A tryptophan in a loop lies at the heart of our binding site. The target is a DUF3892 domain-containing protein from Gammaproteobacteria, and facing it is a helical minibinder of 74 residues.

Here is the target: MADRKVTKTGKGDGNVITKLCNSGEWWSPRSKDDAIDDIDSGRHSYYVMVGSSKVNIHVVNVGGKKHLRTDRDGKGKNNLEELPDC

And here is the starting binder: GEEELSEEEQEEMQQRAEDLMDEYQDEANEFMAEQRRENGATSDDEQARFMARLNWREVYRRFRRFLRRRGRLQ

Structure prediction before any mutation:
Amino acid sequence: MADRKVTKTGKGDGNVITKLCNSGEWWSPRSKDDAIDDIDSGRHSYYVMVGSSKVNIHVVNVGGKKHLRTDRDGKGKNNLEELPDC
Amino acid sequence: GEEELSEEEQEEMQQRAEDLMDEYQDEANEFMAEQRRENGATSDDEQARFMARLNWREVYRRFRRFLRRRGRLQ
Repeated sequence: MADRKVTKTGKGDGNVITKLCNSGEWWSPRSKDDAIDDIDSGRHSYYVMVGSSKVNIHVVNVGGKKHLRTDRDGKGKNNLEELPDC
Repeated sequence: GEEELSEEEQEEMQQRAEDLMDEYQDEANEFMAEQRRENGATSDDEQARFMARLNWREVYRRFRRFLRRRGRLQ
């Protein structure tokens, strides 16, 4: 079980996060679906750094589909959108 | 052959290899960078394909050897 730092994200239509990346990490790139499975199963956790603060990545259900976000209610800022593209 | 793994056994071997890599992350990063270089996987798409095609039984064996060479395992 590992807590994985994310430094880049893949984006698709609607600015939906499609993969999590950290260049040089053995596990990167990690697809959205695999990352969701990791989080839901408790096998791995994922986070980003916002300044000096660690912010966890969550699985949020929006319209019956699972998405990766840093804001639990979907009303805040999704810090994943601001990361460089992978 | 006897060394061909079922889909479930392949998933178990992958999980074992990933668990070991999580335990020795710096070494795993170095090891996997070497594997990617040897296989010419440079673009994000190439790296994704490289990861998808891994023989996780062999990856596990090679990574354990890599760690032993560095004194991290017995």

Every structure we discuss, and every gain, loss or tie, is computed rather than measured.

At the outset, binder residues Glu18 and Met21 on helix 1, with Ala28 and Met32 on helix 2, surround that tryptophan, Trp26. Binder Asn29 and Arg36 hydrogen-bond to its backbone, and helix 3 reaches target Pro29 and Cys86. This design is our reference until a variant beats it.

## Met21Glu

Applied to this binder, Met21Glu is predicted to be highly detrimental to binding. The methionine lies against target Trp26, and with glutamate there, the binder can no longer be placed reliably. Burying a charge against an aromatic ring is probably costly.

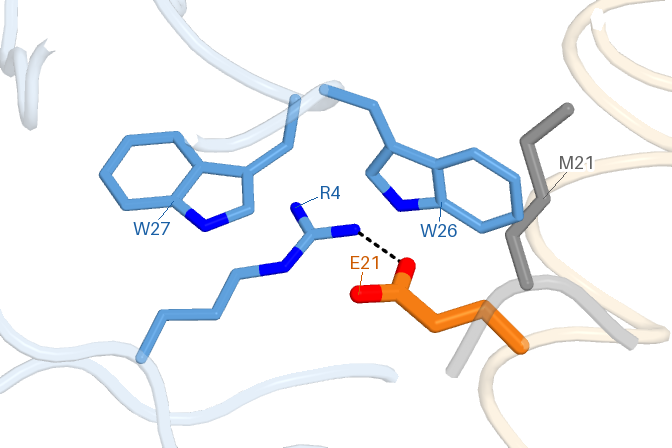
Met21Glu near target Arg4, Trp26 and Trp27, with the old side chain gray, the new one orange and target residues blue. Only one of the repeated predictions is pictured each time, with dashes for its possible hydrogen bonds; the discussion ignores those that don't recur across predictions.

## Ala28Gly

A quick look at Ala28Gly: it seems to hurt predicted binding. Alanine rests its methyl group on target Trp26, which glycine hardly reaches. Glycine may also loosen helix 2.

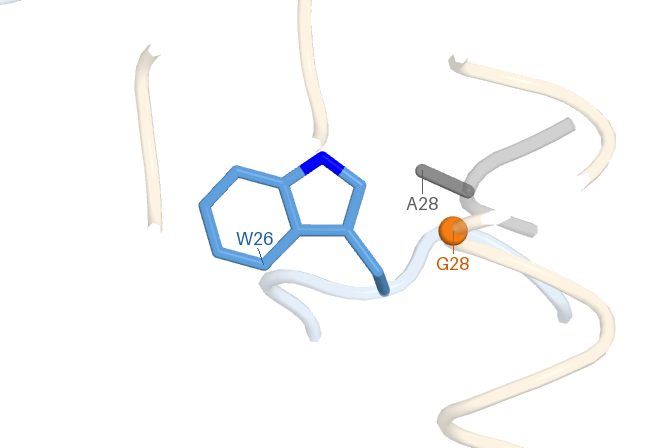
Ala28Gly beside target Trp26.

## Asp22Gln+Asn29Leu

Note that Asp22Gln+Asn29Leu is expected to weaken the complex. On helix 1, position 22 gives up a salt bridge to target Arg4. Leucine at 29 lies against target Gly24 and Glu25, but lacks asparagine's hydrogen bond to the Trp26 backbone, and binder Arg36 loses its bond there too. Binder Glu18 picks up target Arg4 and His44, apparently without making up the difference.

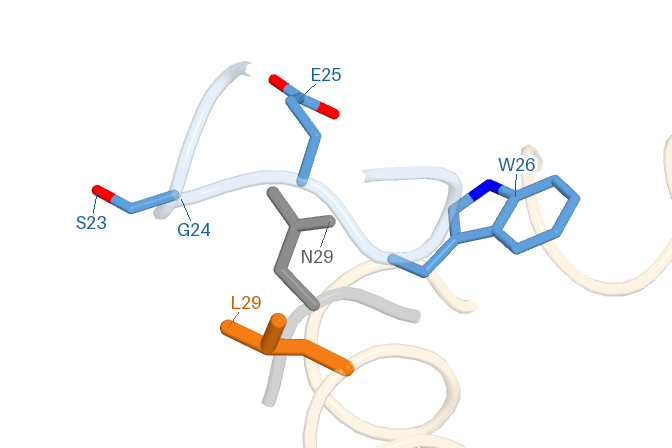
Asn29Leu with target Ser23, Gly24, Glu25 and Trp26.

## Met21Val+Ala28Ile+Asn29Tyr+Asp44Tyr

The Met21Val+Ala28Ile+Asn29Tyr+Asp44Tyr variant is modelled as a far worse binder than the reference. The first three positions normally meet target Trp26, and the fourth meets target Cys86. Now no trustworthy arrangement emerges. The fit around the tryptophan may be spoiled, though we cannot blame any one mutation.

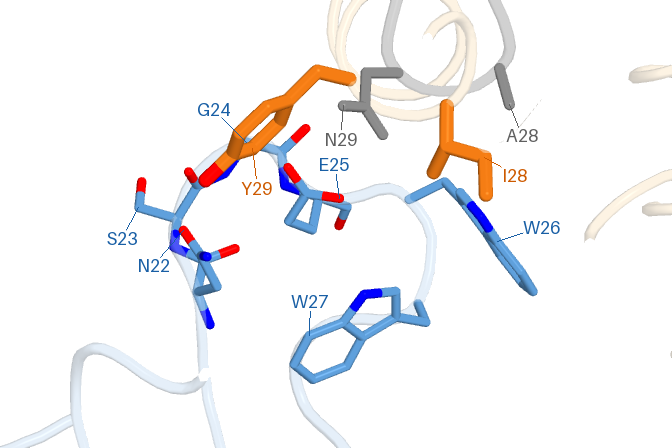
Asn29Tyr and Ala28Ile laid onto the reference pose, with target Asn22 through Trp27.

## Glu18Asp+Ala28Gly

In this binder, Glu18Asp+Ala28Gly is predicted to be detrimental. Aspartate keeps glutamate's contact with target Trp26 and its salt bridge to target Arg30, but sits near the target's negative Asp38. Glycine again only grazes the tryptophan. Since Ala28Gly is unfavorable alone, we cannot tell whether aspartate adds a penalty.

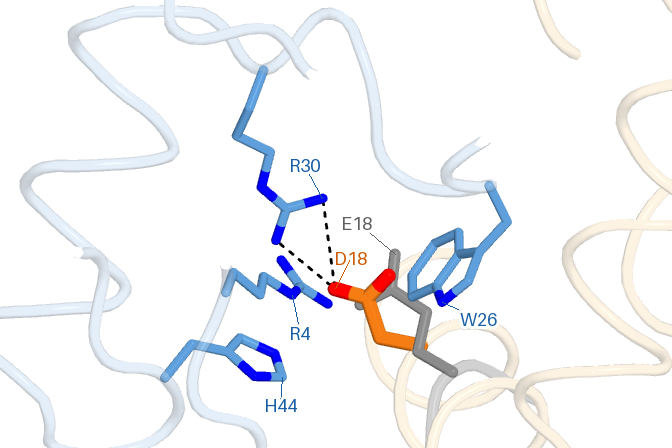
Glu18Asp among target Arg4, Trp26, Arg30 and His44.

## Glu18Phe+Met21Ile

Take Glu18Phe+Met21Ile: it seems to hurt modelled binding badly. Both original residues touch target Trp26, with Glu18 also pairing with target Arg30, and the variant finds no dependable placement. Being hydrophobic is apparently not enough: phenylalanine cannot form the salt bridge, and branched isoleucine may fit less well than flexible methionine.

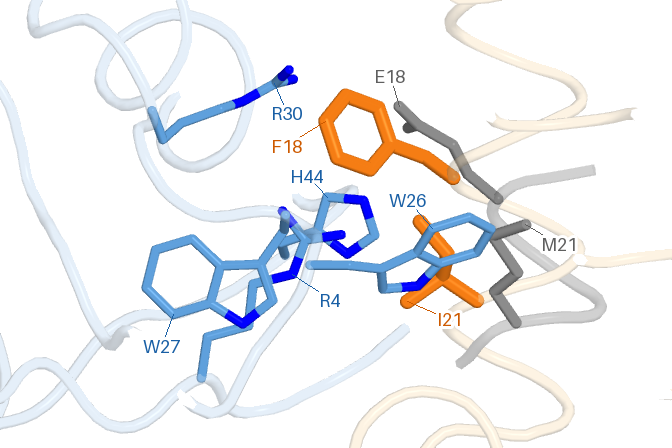
Glu18Phe+Met21Ile with target Arg4, Trp26, Trp27, Arg30 and His44.

## Ala48Ile+Met51Lys

We expect Ala48Ile+Met51Lys to leave the strength of the complex about unchanged. Both helix 3 positions start with only glancing contact. Isoleucine now leans on target Lys19 and Pro29, and lysine hydrogen-bonds to the backbone of target Trp27. But binder Arg36 loses its bond to target Trp26, perhaps cancelling those gains. The starting design remains our reference.

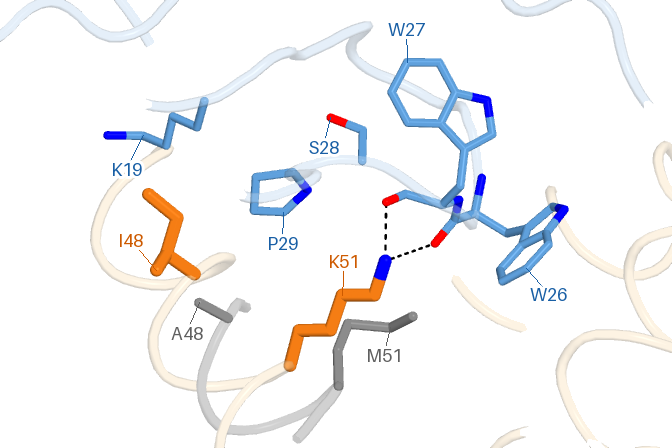
Ala48Ile+Met51Lys with target Lys19 and Trp26 through Pro29.

## Glu18Trp+Asp22Leu+Asp44Ala+Gln47Glu

Against this target, Glu18Trp+Asp22Leu+Asp44Ala+Gln47Glu is computed to be a worse binder than the reference. It removes the acids that pair with target Arg30 and Arg4, and alters the residues touching target Cys86 and Pro29. Lost salt bridges are a plausible cause, but the pose is too uncertain to tell.

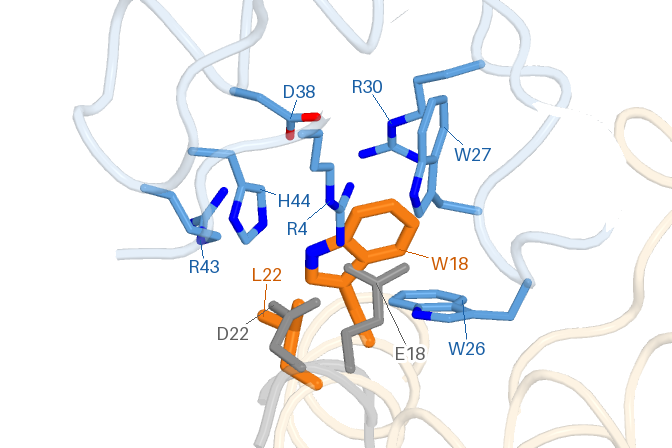
Glu18Trp and Asp22Leu with target residues including Arg4, Trp26 and Arg30.

## Gln14Arg

Applied to our binder, Gln14Arg is predicted to be beneficial. Glutamine at this helix 1 position has no lasting contact, whereas arginine forms a salt bridge with Asp34 on a target helix. That attraction seems to outweigh having the target's positive Arg30 nearby. This variant becomes the reference.

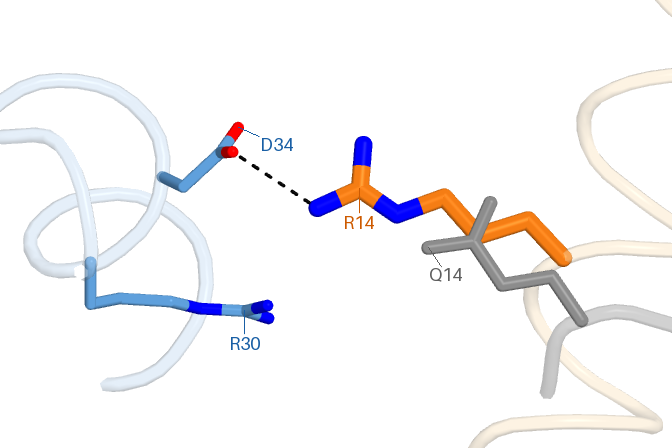
Gln14Arg with target Arg30 and Asp34.

## Glu11Gln+Gln47Ala

Now Glu11Gln+Gln47Ala, which seems to help predicted binding. In the reference, binder Gln47 only brushes target Pro29. Alanine settles against that ring, as does the neighboring binder Ala48, so a smaller side chain may let helix 3 sit closer. Position 11 on helix 1 makes no steady contact either way, though we cannot exclude a contribution. We carry both mutations forward.

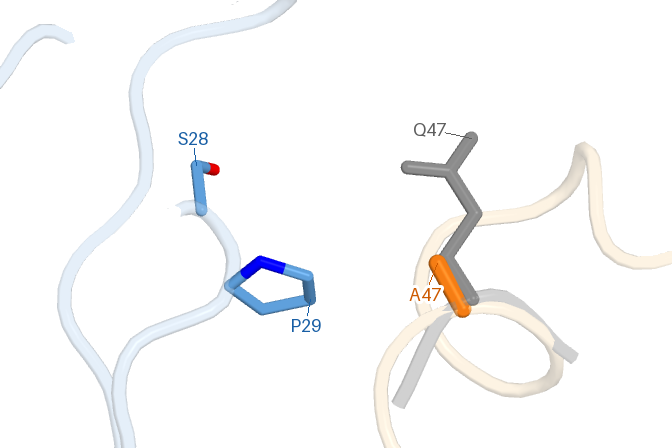
Gln47Ala beside target Ser28 and Pro29.

## Arg14Tyr+Met21Ile+Asp22Tyr+Gln25Gly

Arg14Tyr+Met21Ile+Asp22Tyr+Gln25Gly is expected to weaken the complex greatly. It removes the salt-bridge partners of target Asp34 and Arg4, replaces a methionine lying on target Trp26, and puts glycine in the loop after helix 1. No convincing pose remains, and we cannot separate the effects.

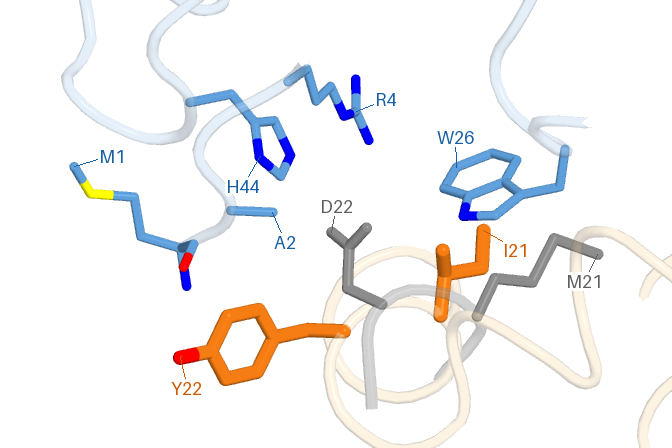
Asp22Tyr and Met21Ile laid onto the reference pose, with target residues including Arg4, Trp26 and His44.

## Gln15His

The Gln15His variant is modelled as about as good a binder as the reference. On helix 1, glutamine skims target Arg43, while histidine rests against it and makes a hydrogen bond. These contacts don't explain the tie. We keep glutamine.

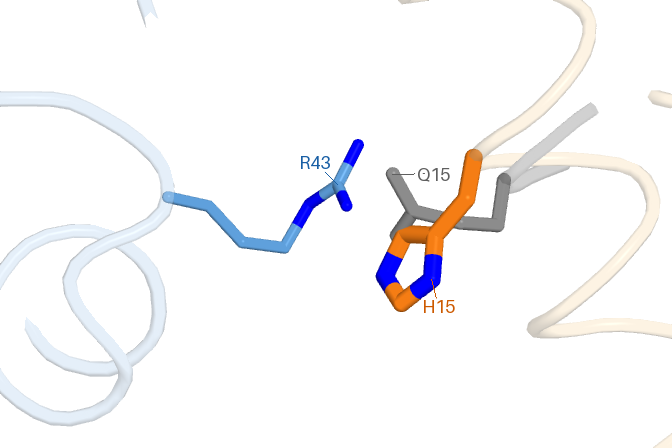
Gln15His beside target Arg43.

## Tyr24His+Gln25His+Gln35Leu+Leu73Ile

Together, Tyr24His+Gln25His+Gln35Leu+Leu73Ile is predicted to benefit binding. In the binder's loop, position 25 goes from faint contacts to a hydrogen bond with target Glu25. The other three positions have no persistent target contact before or after, so that bond is a likely explanation, though untested alone. All four mutations enter the reference.

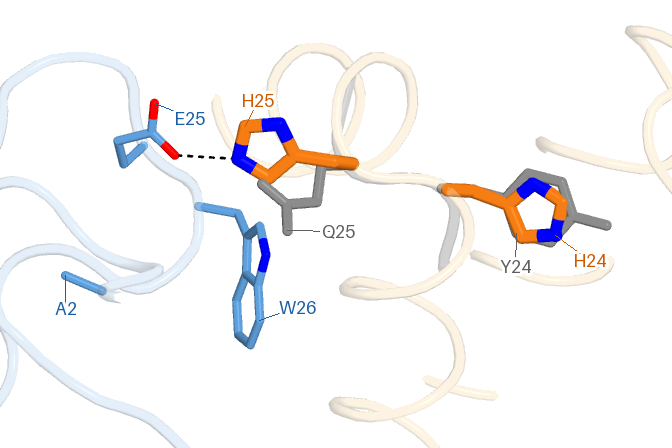
Gln25His and Tyr24His with target Ala2, Glu25 and Trp26.

## Glu4Asn

Briefly, Glu4Asn: it seems neutral for predicted binding. Neither side chain engages the target from this loop near the binder's N-terminus, and the reference stands.

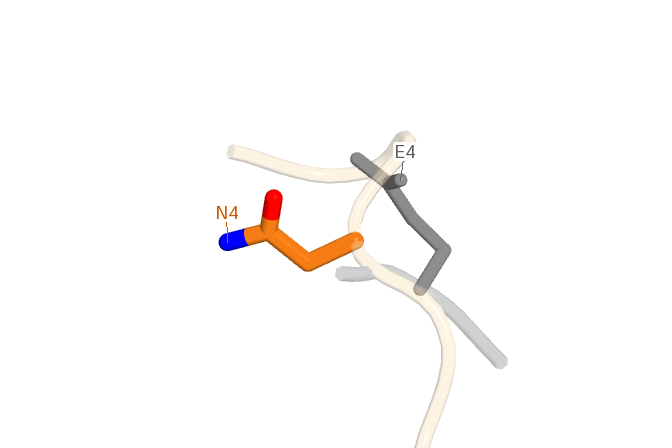
Glu4Asn, with no target residue close enough to draw.

## Asp45Glu

Note that Asp45Glu is expected to leave binding essentially unchanged. Neither acid makes a stable target contact from this spot on helix 3, so the extra length probably matters little. We keep aspartate.

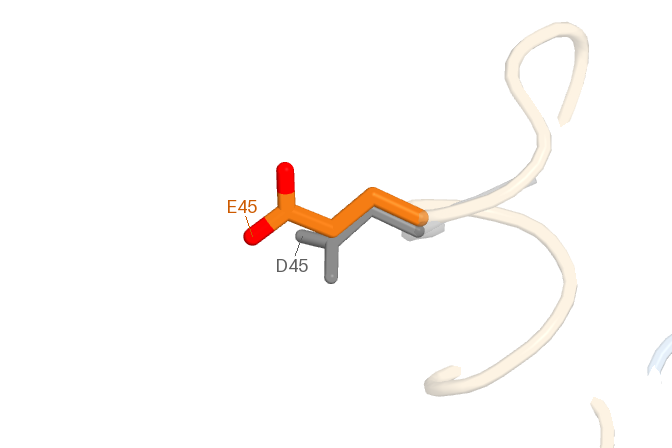
Asp45Glu, with no target residue within drawing range.

## Arg14Glu+Met32Val

The Arg14Glu+Met32Val variant is computed to be a far worse binder than the reference. Reversing the charge at 14 removes the salt bridge to target Asp34, while valine, like methionine, still touches target Trp26. Elsewhere, binder Asp22 loses its hydrogen bond to target His44, and binder Ala48 slips off target Pro29. Either mutation could contribute, and we keep neither.

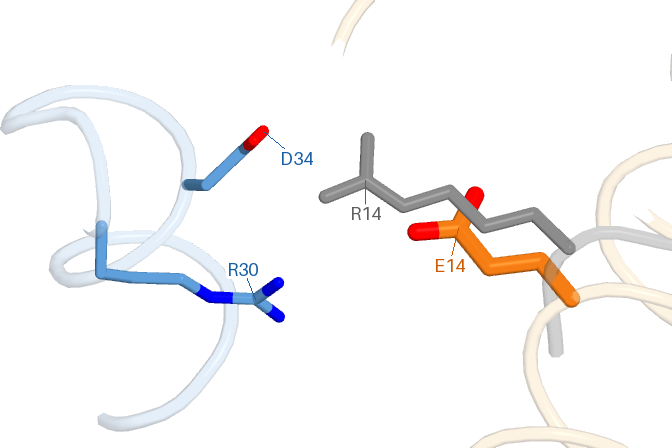
Arg14Glu with target Arg30 and Asp34.

## What this target wants

Our best design carries Glu11Gln+Gln14Arg+Tyr24His+Gln25His+Gln35Leu+Gln47Ala+Leu73Ile. It is predicted to bind far better than the start, with a confidently modelled interface.

Here is its sequence: GEEELSEEEQQEMRQRAEDLMDEHHDEANEFMAELRRENGATSDDEAARFMARLNWREVYRRFRRFLRRRGRIQ

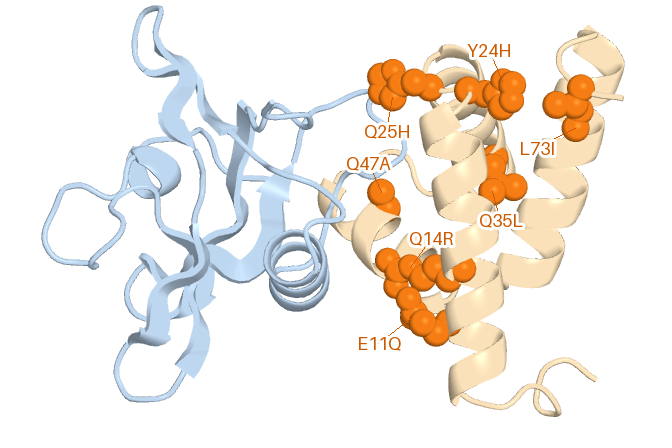
The final complex, with the target pale blue, the binder pale orange and side chains that differ from the start as orange spheres.

The predictions favor a snug enclosure for target Trp26, built from binder Glu18, Met21, Ala28 and Met32, with binder Asn29 and Arg36 donating hydrogen bonds to that loop's backbone.

Around this core, they favor complementary polar groups. Binder Arg14, Glu18, Asp22 and Asp44 pair with target Asp34, Arg30, Arg4 and Lys8, respectively, while binder Gln15 and His25 hydrogen-bond to target Arg43 and Glu25. Alanines at binder positions 47 and 48 suit target Pro29. Among the gains, only Gln14Arg is isolated.

They disfavor glycine at binder position 28, and combinations that strip away salt bridges. Above all, they argue for keeping binder Met21: glutamate there is enough to lower predicted binding sharply, and every combination with valine or isoleucine there also fares far worse.